Q: What is the target, and where does the binder sit?

A: It is methylated-DNA--protein-cysteine methyltransferase, a DNA repair protein. A helical minibinder of 85 residues lies against a site made mostly of loops. All structures and binding effects here come from computation, not measurement.

Q: Here is the target sequence: MQTVSYYNSPIGKILLASDEQGLIGLWLDTDRYYGDNLDKEYSEGGNKYLASAKKWLDIYFQGKEPDFTPQLHLIGTDFQKRVWQALLKIPYGMTTTYKDIAVQAAKDKDHLPIRAAGGAIGRNHICIIIPCHRVVGVNHNLTGYGGGIDKKIQLLKLEGVDINQFKEP

And here is the starting binder: NRLEEEALAIAKELVANAKTIPQKRIFSAIHYDLETAMGAGPEEKRRLYQEARGLVEEFLREFPGEEELVRTARRLLEVINRRLQ

Modelled complex:
């Protein structure tokens, strides 16, 4: 059974979702794929996975790097999971490129799946905790973000990233 | 240009007033398409507006009883259709 709850954040109301294995979703209220990991039937309530995510968000929105990661249940293709695992390695307060993520997700280094990696990054079900907002384009281009470019900028600023070095798309 | 800004503003209104997760999913996708279109070239902008139109029509089919949201969605559909002409 999937369970949802809400978290009020400085950047908007966040939808959280878990199943019996872990956190399956964290969506900003403007996320292109809002709630896309949910079945037709789910309950509203709380559990240890939702509580852990809320504790993580409390620390994060204080402008601090949380010292733990909530238990996640990644639901997707093998390629998507490789991309999301690569995103998890991006250090707090740092950025990387779509090419770097594609290199980490690729089975064959001679065939970099940059377009496919971009698609998988955009389909991230667990925003912020899986830090897709830390991926930028070449030549200091911020590029898009599933929750909207304004949200991406706010998250990067919170983490101490100097956004003046970037161009908006 | 003014039609584009108007469409985006209406989409934001729909997202803010969504009552259920399925409604918010559709409205957030519309908002994303219209926001992305603001910086897109003509060919991609047309594709995004056509996609957004399809999503508005999906909402109208799935939630015909939501009187206030339907009225707002019909306003958005009118603006999108004018922009596509």
């Amino acid at each position: 059974m999937q369970t949802v709850s809400y978290y009020n954040s400085p950047i908007g109301k966040i939808l959280l979702a878990s199943d019996e294995q872990g956190l399956i979703g964290l969506w900003l209220d403007t996320d292109r794929y809002y709630g896309d990991n949910l079945d037709k039937e789910y309950s509203e309530g709380g559990n240890k996975y939702l509580a852990s995510a809320k504790k993580w968000l409390d620390i994060y929105f204080q402008g601090k790097e949380p010292d733990f990661t909530p238990q996640l249940h990644l639901i997707g293709t093998d390629f998507q999971k490789r991309v999301w695992q690569a995103l998890l390695k991006i250090p707090y307060g740092m950025t990387t490129t779509y090419k770097d993520i594609a290199v980490q997700a690729a089975k064959d280094k001679d065939h970099l799946p940059i377009r496919a990696a971009g698609g998988a990054i955009g389909r991230n079900h667990i925003c912020i905790i899986i830090p897709c907002h830390r991926v930028v384009g070449v030549n200091h281009n911020l590029t898009g973000y599933g929750g909207g470019i304004d949200k991406k900028i706010q998250l990067l600023k919170l983490e101490g990233v100097d956004i003046n070095q970037f161009k908006e798309p | 240009n003014r039609l584009e800004e108007e469409a985006l503003a209406i989409a934001k209104e729909l997202v803010a007033n969504a009552k259920t997760i399925p409604q918010k999913r559709i409205f957030s996708a519309i908002h994303y398409d219209l926001e992305t279109a603001m910086g897109a070239g003509p060919e991609e902008k047309r594709r995004l507006y056509q996609e957004a139109r399809g999503l508005v029509e999906e909402f109208l089919r799935e939630f015909p009883g939501e009187e206030e949201l339907v009225r707002t969605a019909r306003r958005l559909l009118e603006v999108i259709n004018r922009r596509l002409q």

How do they meet?

A: On the binder's second helix, Ile21 rests against target Leu15, Tyr34, Leu38 and Tyr42, while binder Lys24, Arg25, Ser28 and Tyr32 meet the loops. Glu51, on the third helix, forms a salt bridge with target Arg32. Each round alters the best design so far, and only improvements carry forward.

Q: Is changing binder proline 22 to methionine and tyrosine 32 to arginine predicted to be an improvement?

A: No, roughly equal. Met22 gains packing against target Leu38 and Tyr42, and the arginine hydrogen-bonds to the backbone of target Arg32. But the binder shifts and its Ile21 loses some packing, which may cancel those gains.

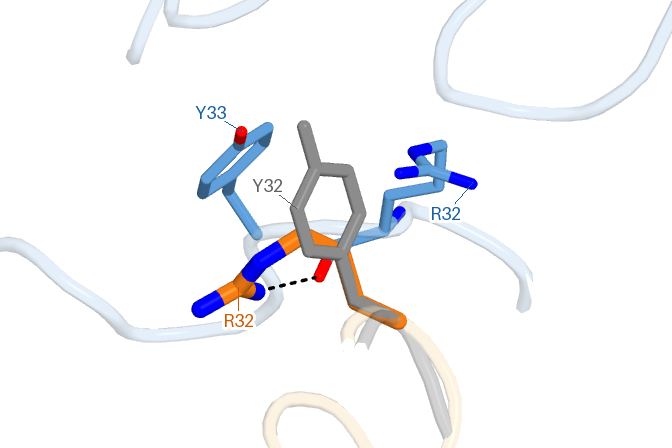
Binder tyrosine 32 to arginine near target Arg32 and Tyr33, with the old side chain gray, the new one orange and target residues blue. Dashes in these pictures mark polar contacts in a single prediction; the text follows the consensus of the predictions, so the two can differ.

Q: Does proline 22 to isoleucine, with tyrosine 32 to aspartate, improve or worsen predicted binding?

A: It worsens it greatly. Proline only grazes target Tyr42, whereas tyrosine lies against target Arg32 and Gly146. Losing that ring may matter, but the variant has no reliable placement, and neither replacement is isolated.

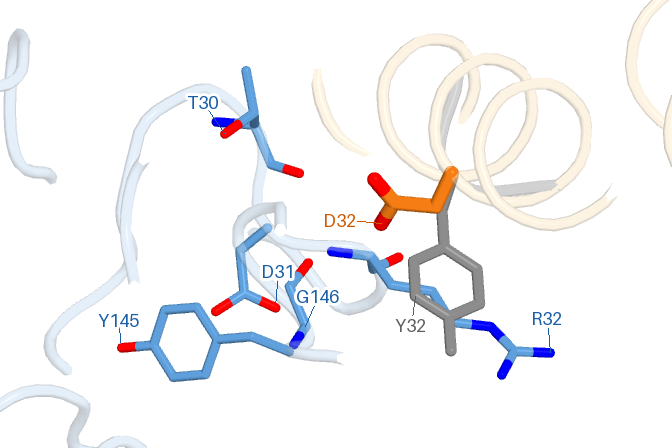
Binder tyrosine 32 to aspartate, near target Thr30, Arg32 and Gly146.

Q: Is the target expected to be bound less tightly after proline 22 to asparagine and glutamate 51 to lysine?

A: Yes, less tightly. Lysine puts a positive charge where glutamate pairs with target Arg32, so repulsion is plausible, though the arrangement is uncertain and the asparagine could contribute.

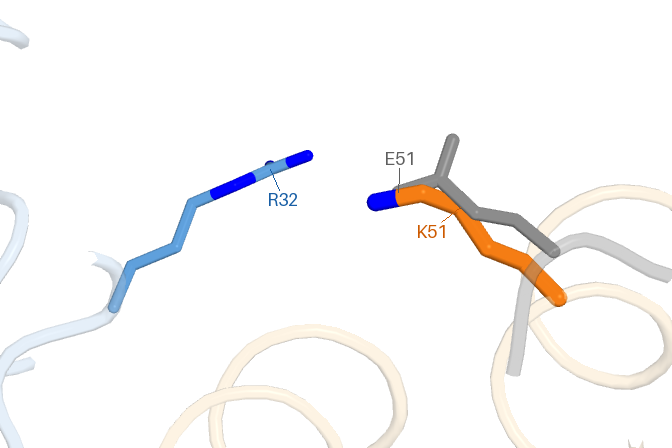
Binder glutamate 51 to lysine, beside target Arg32.

Q: Do isoleucine 21 to tyrosine and arginine 25 to tyrosine improve on the best design so far?

A: No, they are a large predicted step backward, with no dependable pose. One ring may crowd isoleucine's hydrophobic patch, while the other may forfeit arginine's hydrogen bonds to the backbone of target Tyr34 and Gly35.

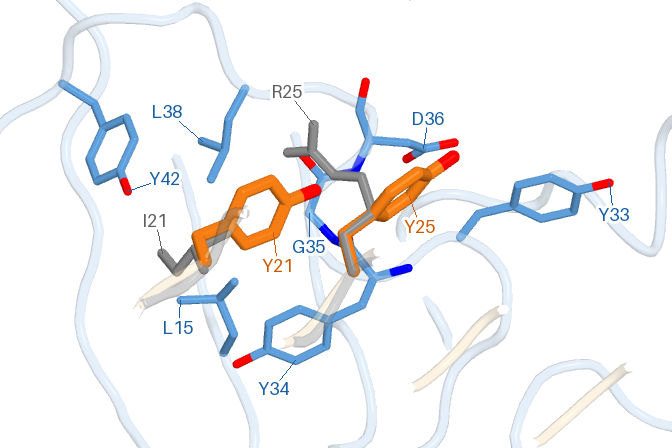
Binder isoleucine 21 and arginine 25 to tyrosines, near target Leu15, Tyr34, Gly35 and Leu38.

Q: Does tyrosine 32 to threonine, with glutamate 35 to lysine, help or hurt?

A: It hurts predicted binding. Threonine may be too short to replace the ring's packing, and lysine reverses a charge near target Gly148 and Ile149. Without a trustworthy pose, the cause stays open.

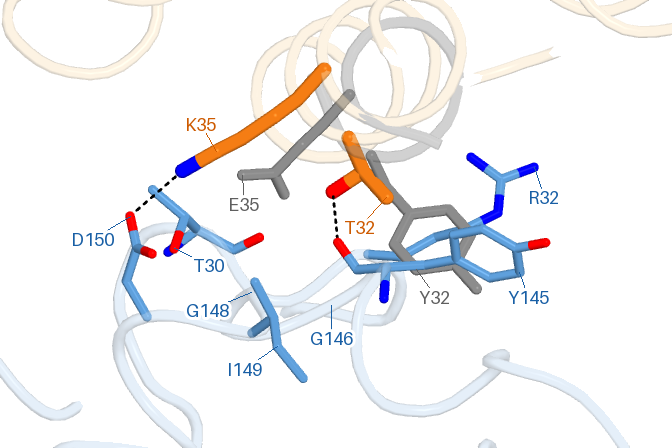
Binder tyrosine 32 to threonine and glutamate 35 to lysine, near target Arg32, Gly146 and Gly148.

Q: Does tyrosine 32 to methionine loosen the modelled binding?

A: No, it is about equally tight. Methionine keeps contact with target Arg32 and trades Gly146 for Thr30, Gly147 and Gly148. Binder Ala29 and Asp33 also engage that arginine. A long, flexible side chain apparently can stand in for the ring.

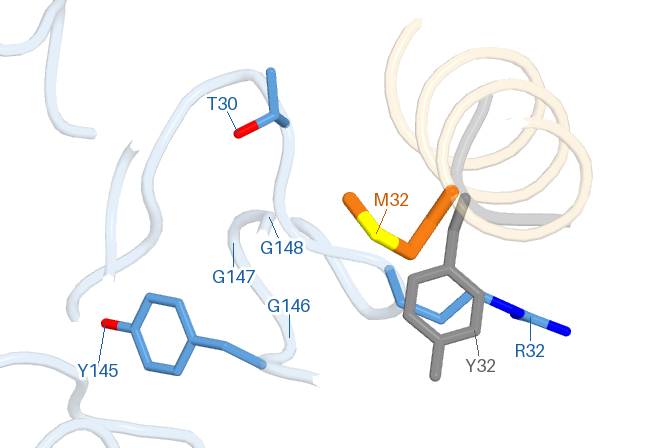
Binder tyrosine 32 to methionine, near target Thr30, Arg32, Gly147 and Gly148.

Q: Is isoleucine 21 to glutamate a predicted improvement?

A: No, a large step backward, and the binder's position becomes uncertain. Isoleucine nestles among the target's leucines and tyrosines, where burying a charge is probably costly.

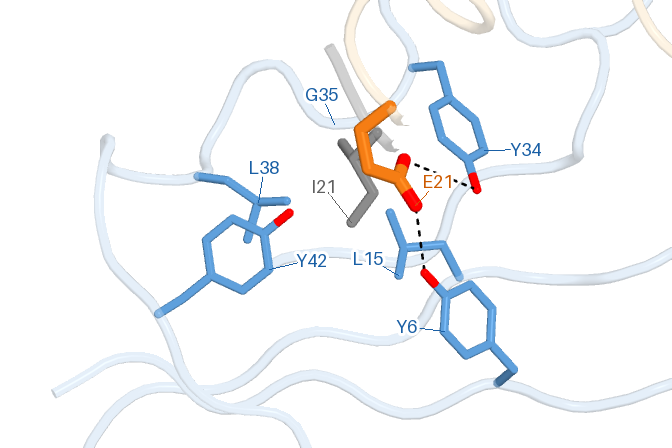
Binder isoleucine 21 to glutamate, near target Leu15, Tyr34, Leu38 and Tyr42.

Q: Does glutamate 35 to leucine improve or worsen computed binding?

A: It improves it, and carries forward. Both side chains only skim the target around Gly148, and binder Arg25 loses its hydrogen bonds to the target backbone, so the contacts do not explain the gain. Removing a negative charge near target Asp150 might help.

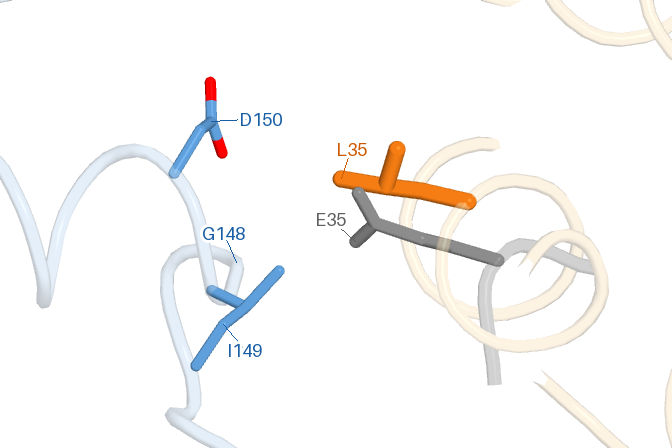
Binder glutamate 35 to leucine, near target Gly148, Ile149 and Asp150.

Q: Is a weaker hold expected after tyrosine 32 to glycine?

A: Yes, weaker. Glycine has no side chain to lay against target Arg32 and Gly146. Binder Thr36 gains a hydrogen bond to that arginine, but binder Glu51 loses its salt bridge and Ile21 some packing. Glycine may also destabilize the helix.

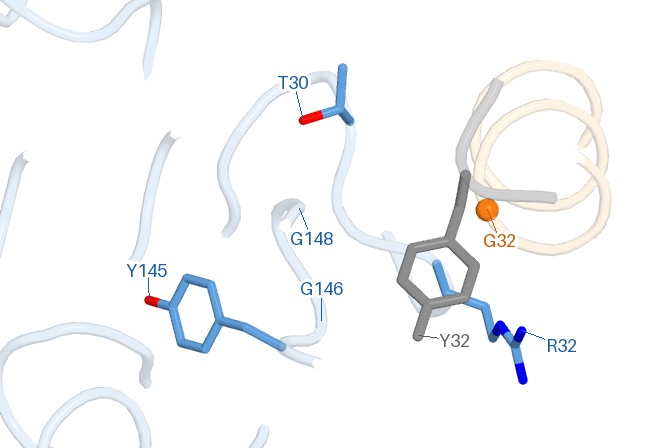
Binder tyrosine 32 to glycine, near target Arg32 and Gly146.

Q: Does serine 28 to asparagine improve on the best design so far?

A: Yes, it is a large predicted improvement, and is kept. Asparagine preserves serine's contact with target Thr30 and hydrogen bond to the Asp29 backbone, and its longer amide side chain also reaches the Asp31 backbone. Binder Lys24 and Tyr32 gain bonds to the backbone of target Asp29 and Tyr145, respectively, suggesting a better-seated helix.

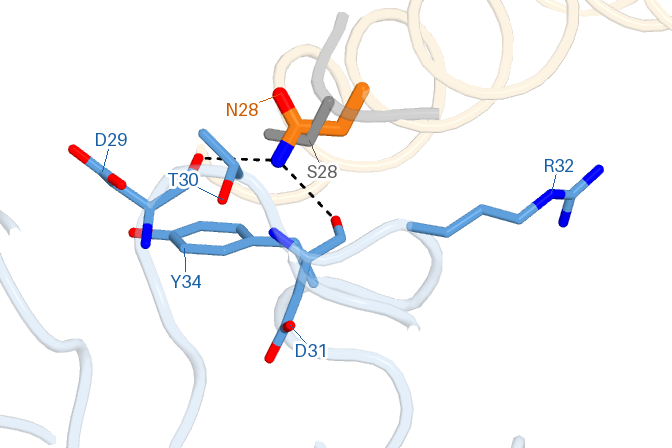
Binder serine 28 to asparagine, near target Asp29, Thr30 and Asp31.

Q: Does tyrosine 32 to arginine, with glutamate 51 to tryptophan, help or hurt?

A: It hurts modelled binding. Arginine adds hydrogen bonds to the backbone of target Thr30 and Gly146 but gives up the ring's packing against Tyr145 and Gly146. Tryptophan loses the salt bridge and hardly meets target Arg32. Either replacement could be responsible.

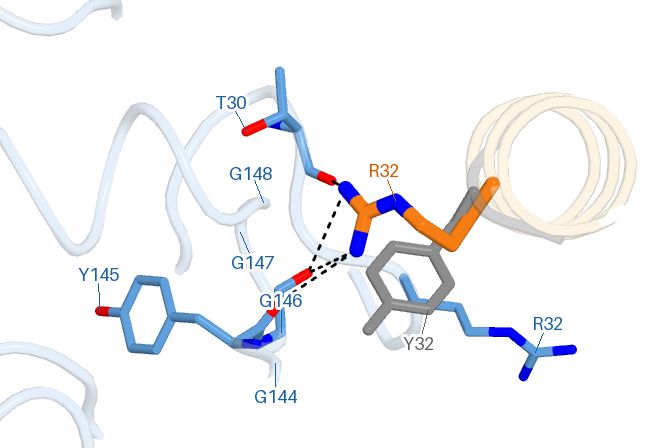
Binder tyrosine 32 to arginine, near target Thr30, Arg32, Tyr145 and Gly146.

Q: Is predicted binding looser after alanine 29 to glycine and tyrosine 32 to tryptophan?

A: No, about the same. Glycine loses most of alanine's contact with target Arg32. Tryptophan packs less widely than tyrosine, but still rests on that arginine and hydrogen-bonds to the target's Tyr145 backbone, which may suffice.

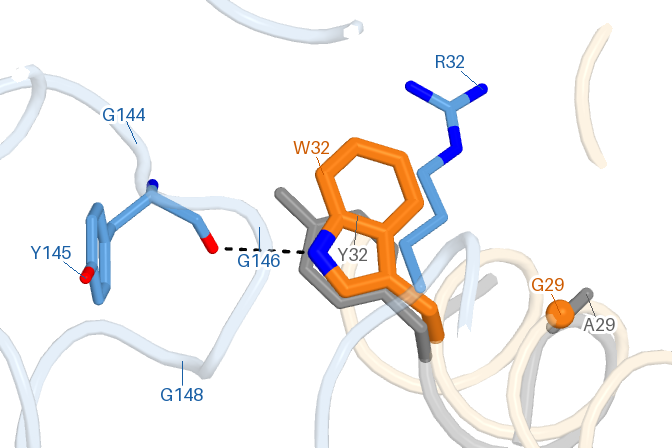
Binder alanine 29 to glycine and tyrosine 32 to tryptophan, near target Arg32 and Tyr145.

Q: Is aspartate 33 to methionine expected to be an improvement?

A: No, a step backward. In the best design so far, aspartate forms a salt bridge with target Arg32, which uncharged methionine cannot supply. Binder Ala29 also loses touch with that arginine, and binder Tyr32 with target Tyr145, so the bridge may steady its neighbors.

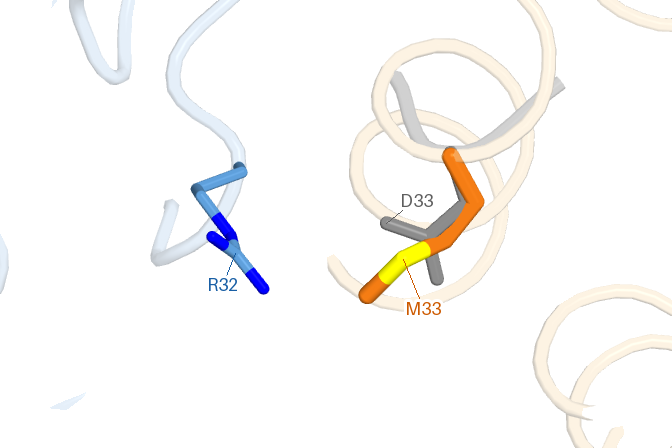
Binder aspartate 33 to methionine, beside target Arg32.

Q: Does asparagine 28 to lysine improve or worsen predicted binding?

A: It worsens it. Lysine keeps the bond to the target's Asp29 backbone but leaves Thr30 and Asp31 to lean on Tyr34. Binder Lys24 also lets go of target Asp29. The compact amide seems to fit this loop better.

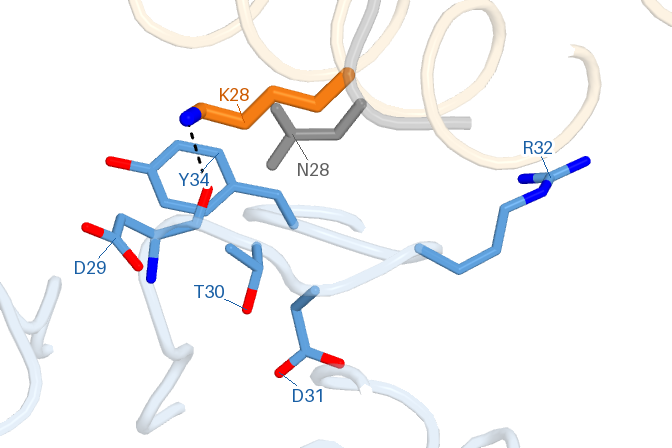
Binder asparagine 28 to lysine, near target Asp29, Thr30, Asp31 and Tyr34.

Q: Is the target held less tightly after isoleucine 21 to serine?

A: Yes, far less tightly in the prediction. Small, polar serine loses the hydrophobic patch and merely brushes target Asp29. The binder shifts, and its Lys24 leaves target Asp29 and Tyr34, suggesting that isoleucine serves as an anchor.

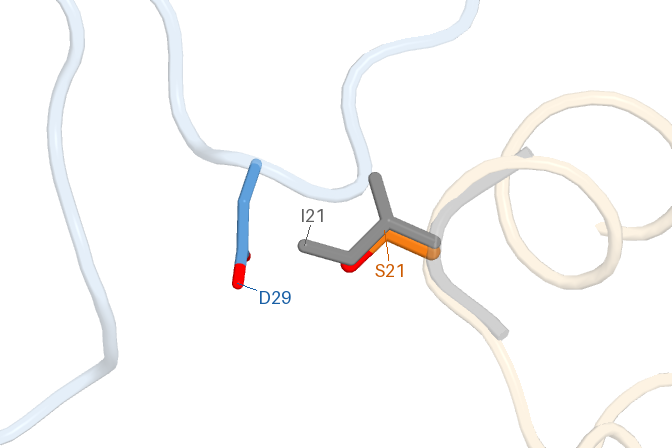
Binder isoleucine 21 to serine, near target Asp29.

Q: Are glutamate 51 to isoleucine and valine 56 to alanine a predicted improvement?

A: Yes, and both carry forward. Isoleucine surrenders the salt bridge and scarcely reaches target Arg32, while position 56, also on the third helix, has no lasting target contact before or after. The contacts do not account for the gain, and neither replacement can take sole credit.

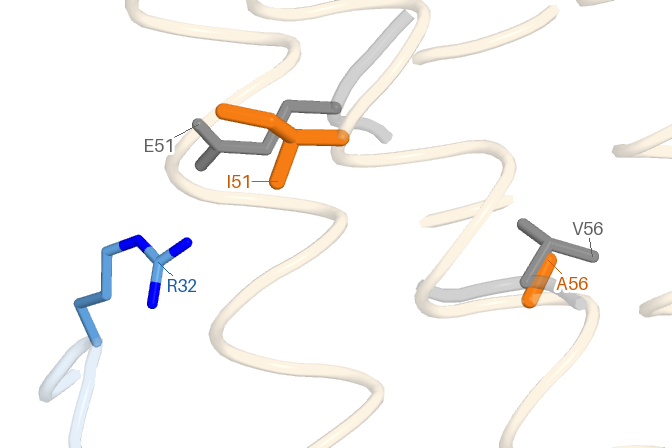
Binder glutamate 51 to isoleucine and valine 56 to alanine, with target Arg32.

Q: Does asparagine 28 to glutamate help or hurt?

A: It hurts computed binding badly, leaving no credible pose. Glutamate cannot donate hydrogen bonds to the loop's backbone as asparagine can, and target Asp29 and Asp31 may repel it.

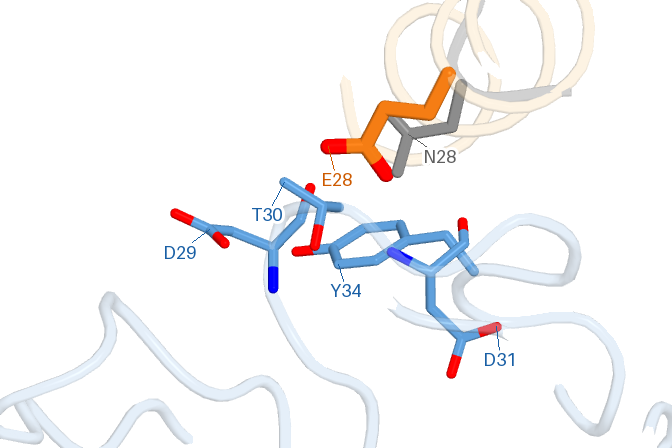
Binder asparagine 28 to glutamate, near target Asp29, Thr30 and Asp31.

Q: Which design is best overall?

A: The one combining serine 28 to asparagine, glutamate 35 to leucine, glutamate 51 to isoleucine and valine 56 to alanine. It is predicted to bind far better than the start, with a confidently modelled interface.

Its sequence is: NRLEEEALAIAKELVANAKTIPQKRIFNAIHYDLLTAMGAGPEEKRRLYQIARGLAEEFLREFPGEEELVRTARRLLEVINRRLQ

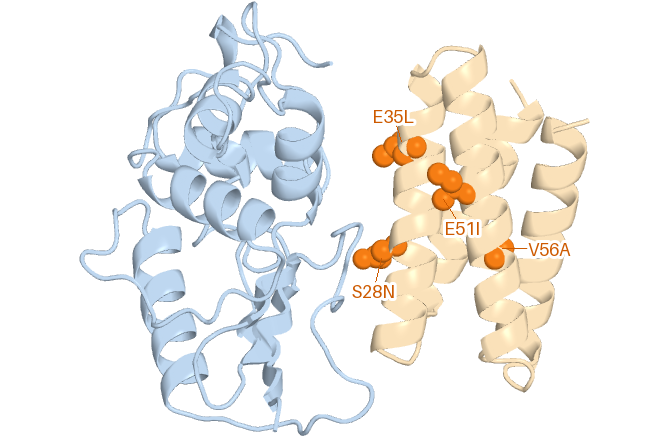
The final complex, with the target pale blue, the binder pale orange and the replaced side chains as orange spheres.

Q: What does this target want from a binder?

A: The predictions favor an interface carried by the binder's second helix. Position 21 suits hydrophobic isoleucine against target Leu15, Tyr34, Leu38 and Tyr42. Position 28 suits asparagine, a neutral amide bonding to the backbone of target Asp29 and Asp31. Binder Lys24 and Arg25 add further bonds to the target backbone.

Around target Arg32, they favor a negative charge at binder position 33 and a large side chain at 32, where methionine, or tryptophan alongside Gly29, roughly matches tyrosine. Leucine at 35 and the pairing of Ile51 with Ala56 are also favored, for unclear reasons.

They argue against glutamate or serine at 21, lysine or glutamate at 28, glycine at 32 and methionine at 33. Other short side chains at 32, tyrosines at 21 and 25, and lysine or tryptophan at 51 are suspect, but appear only in combinations.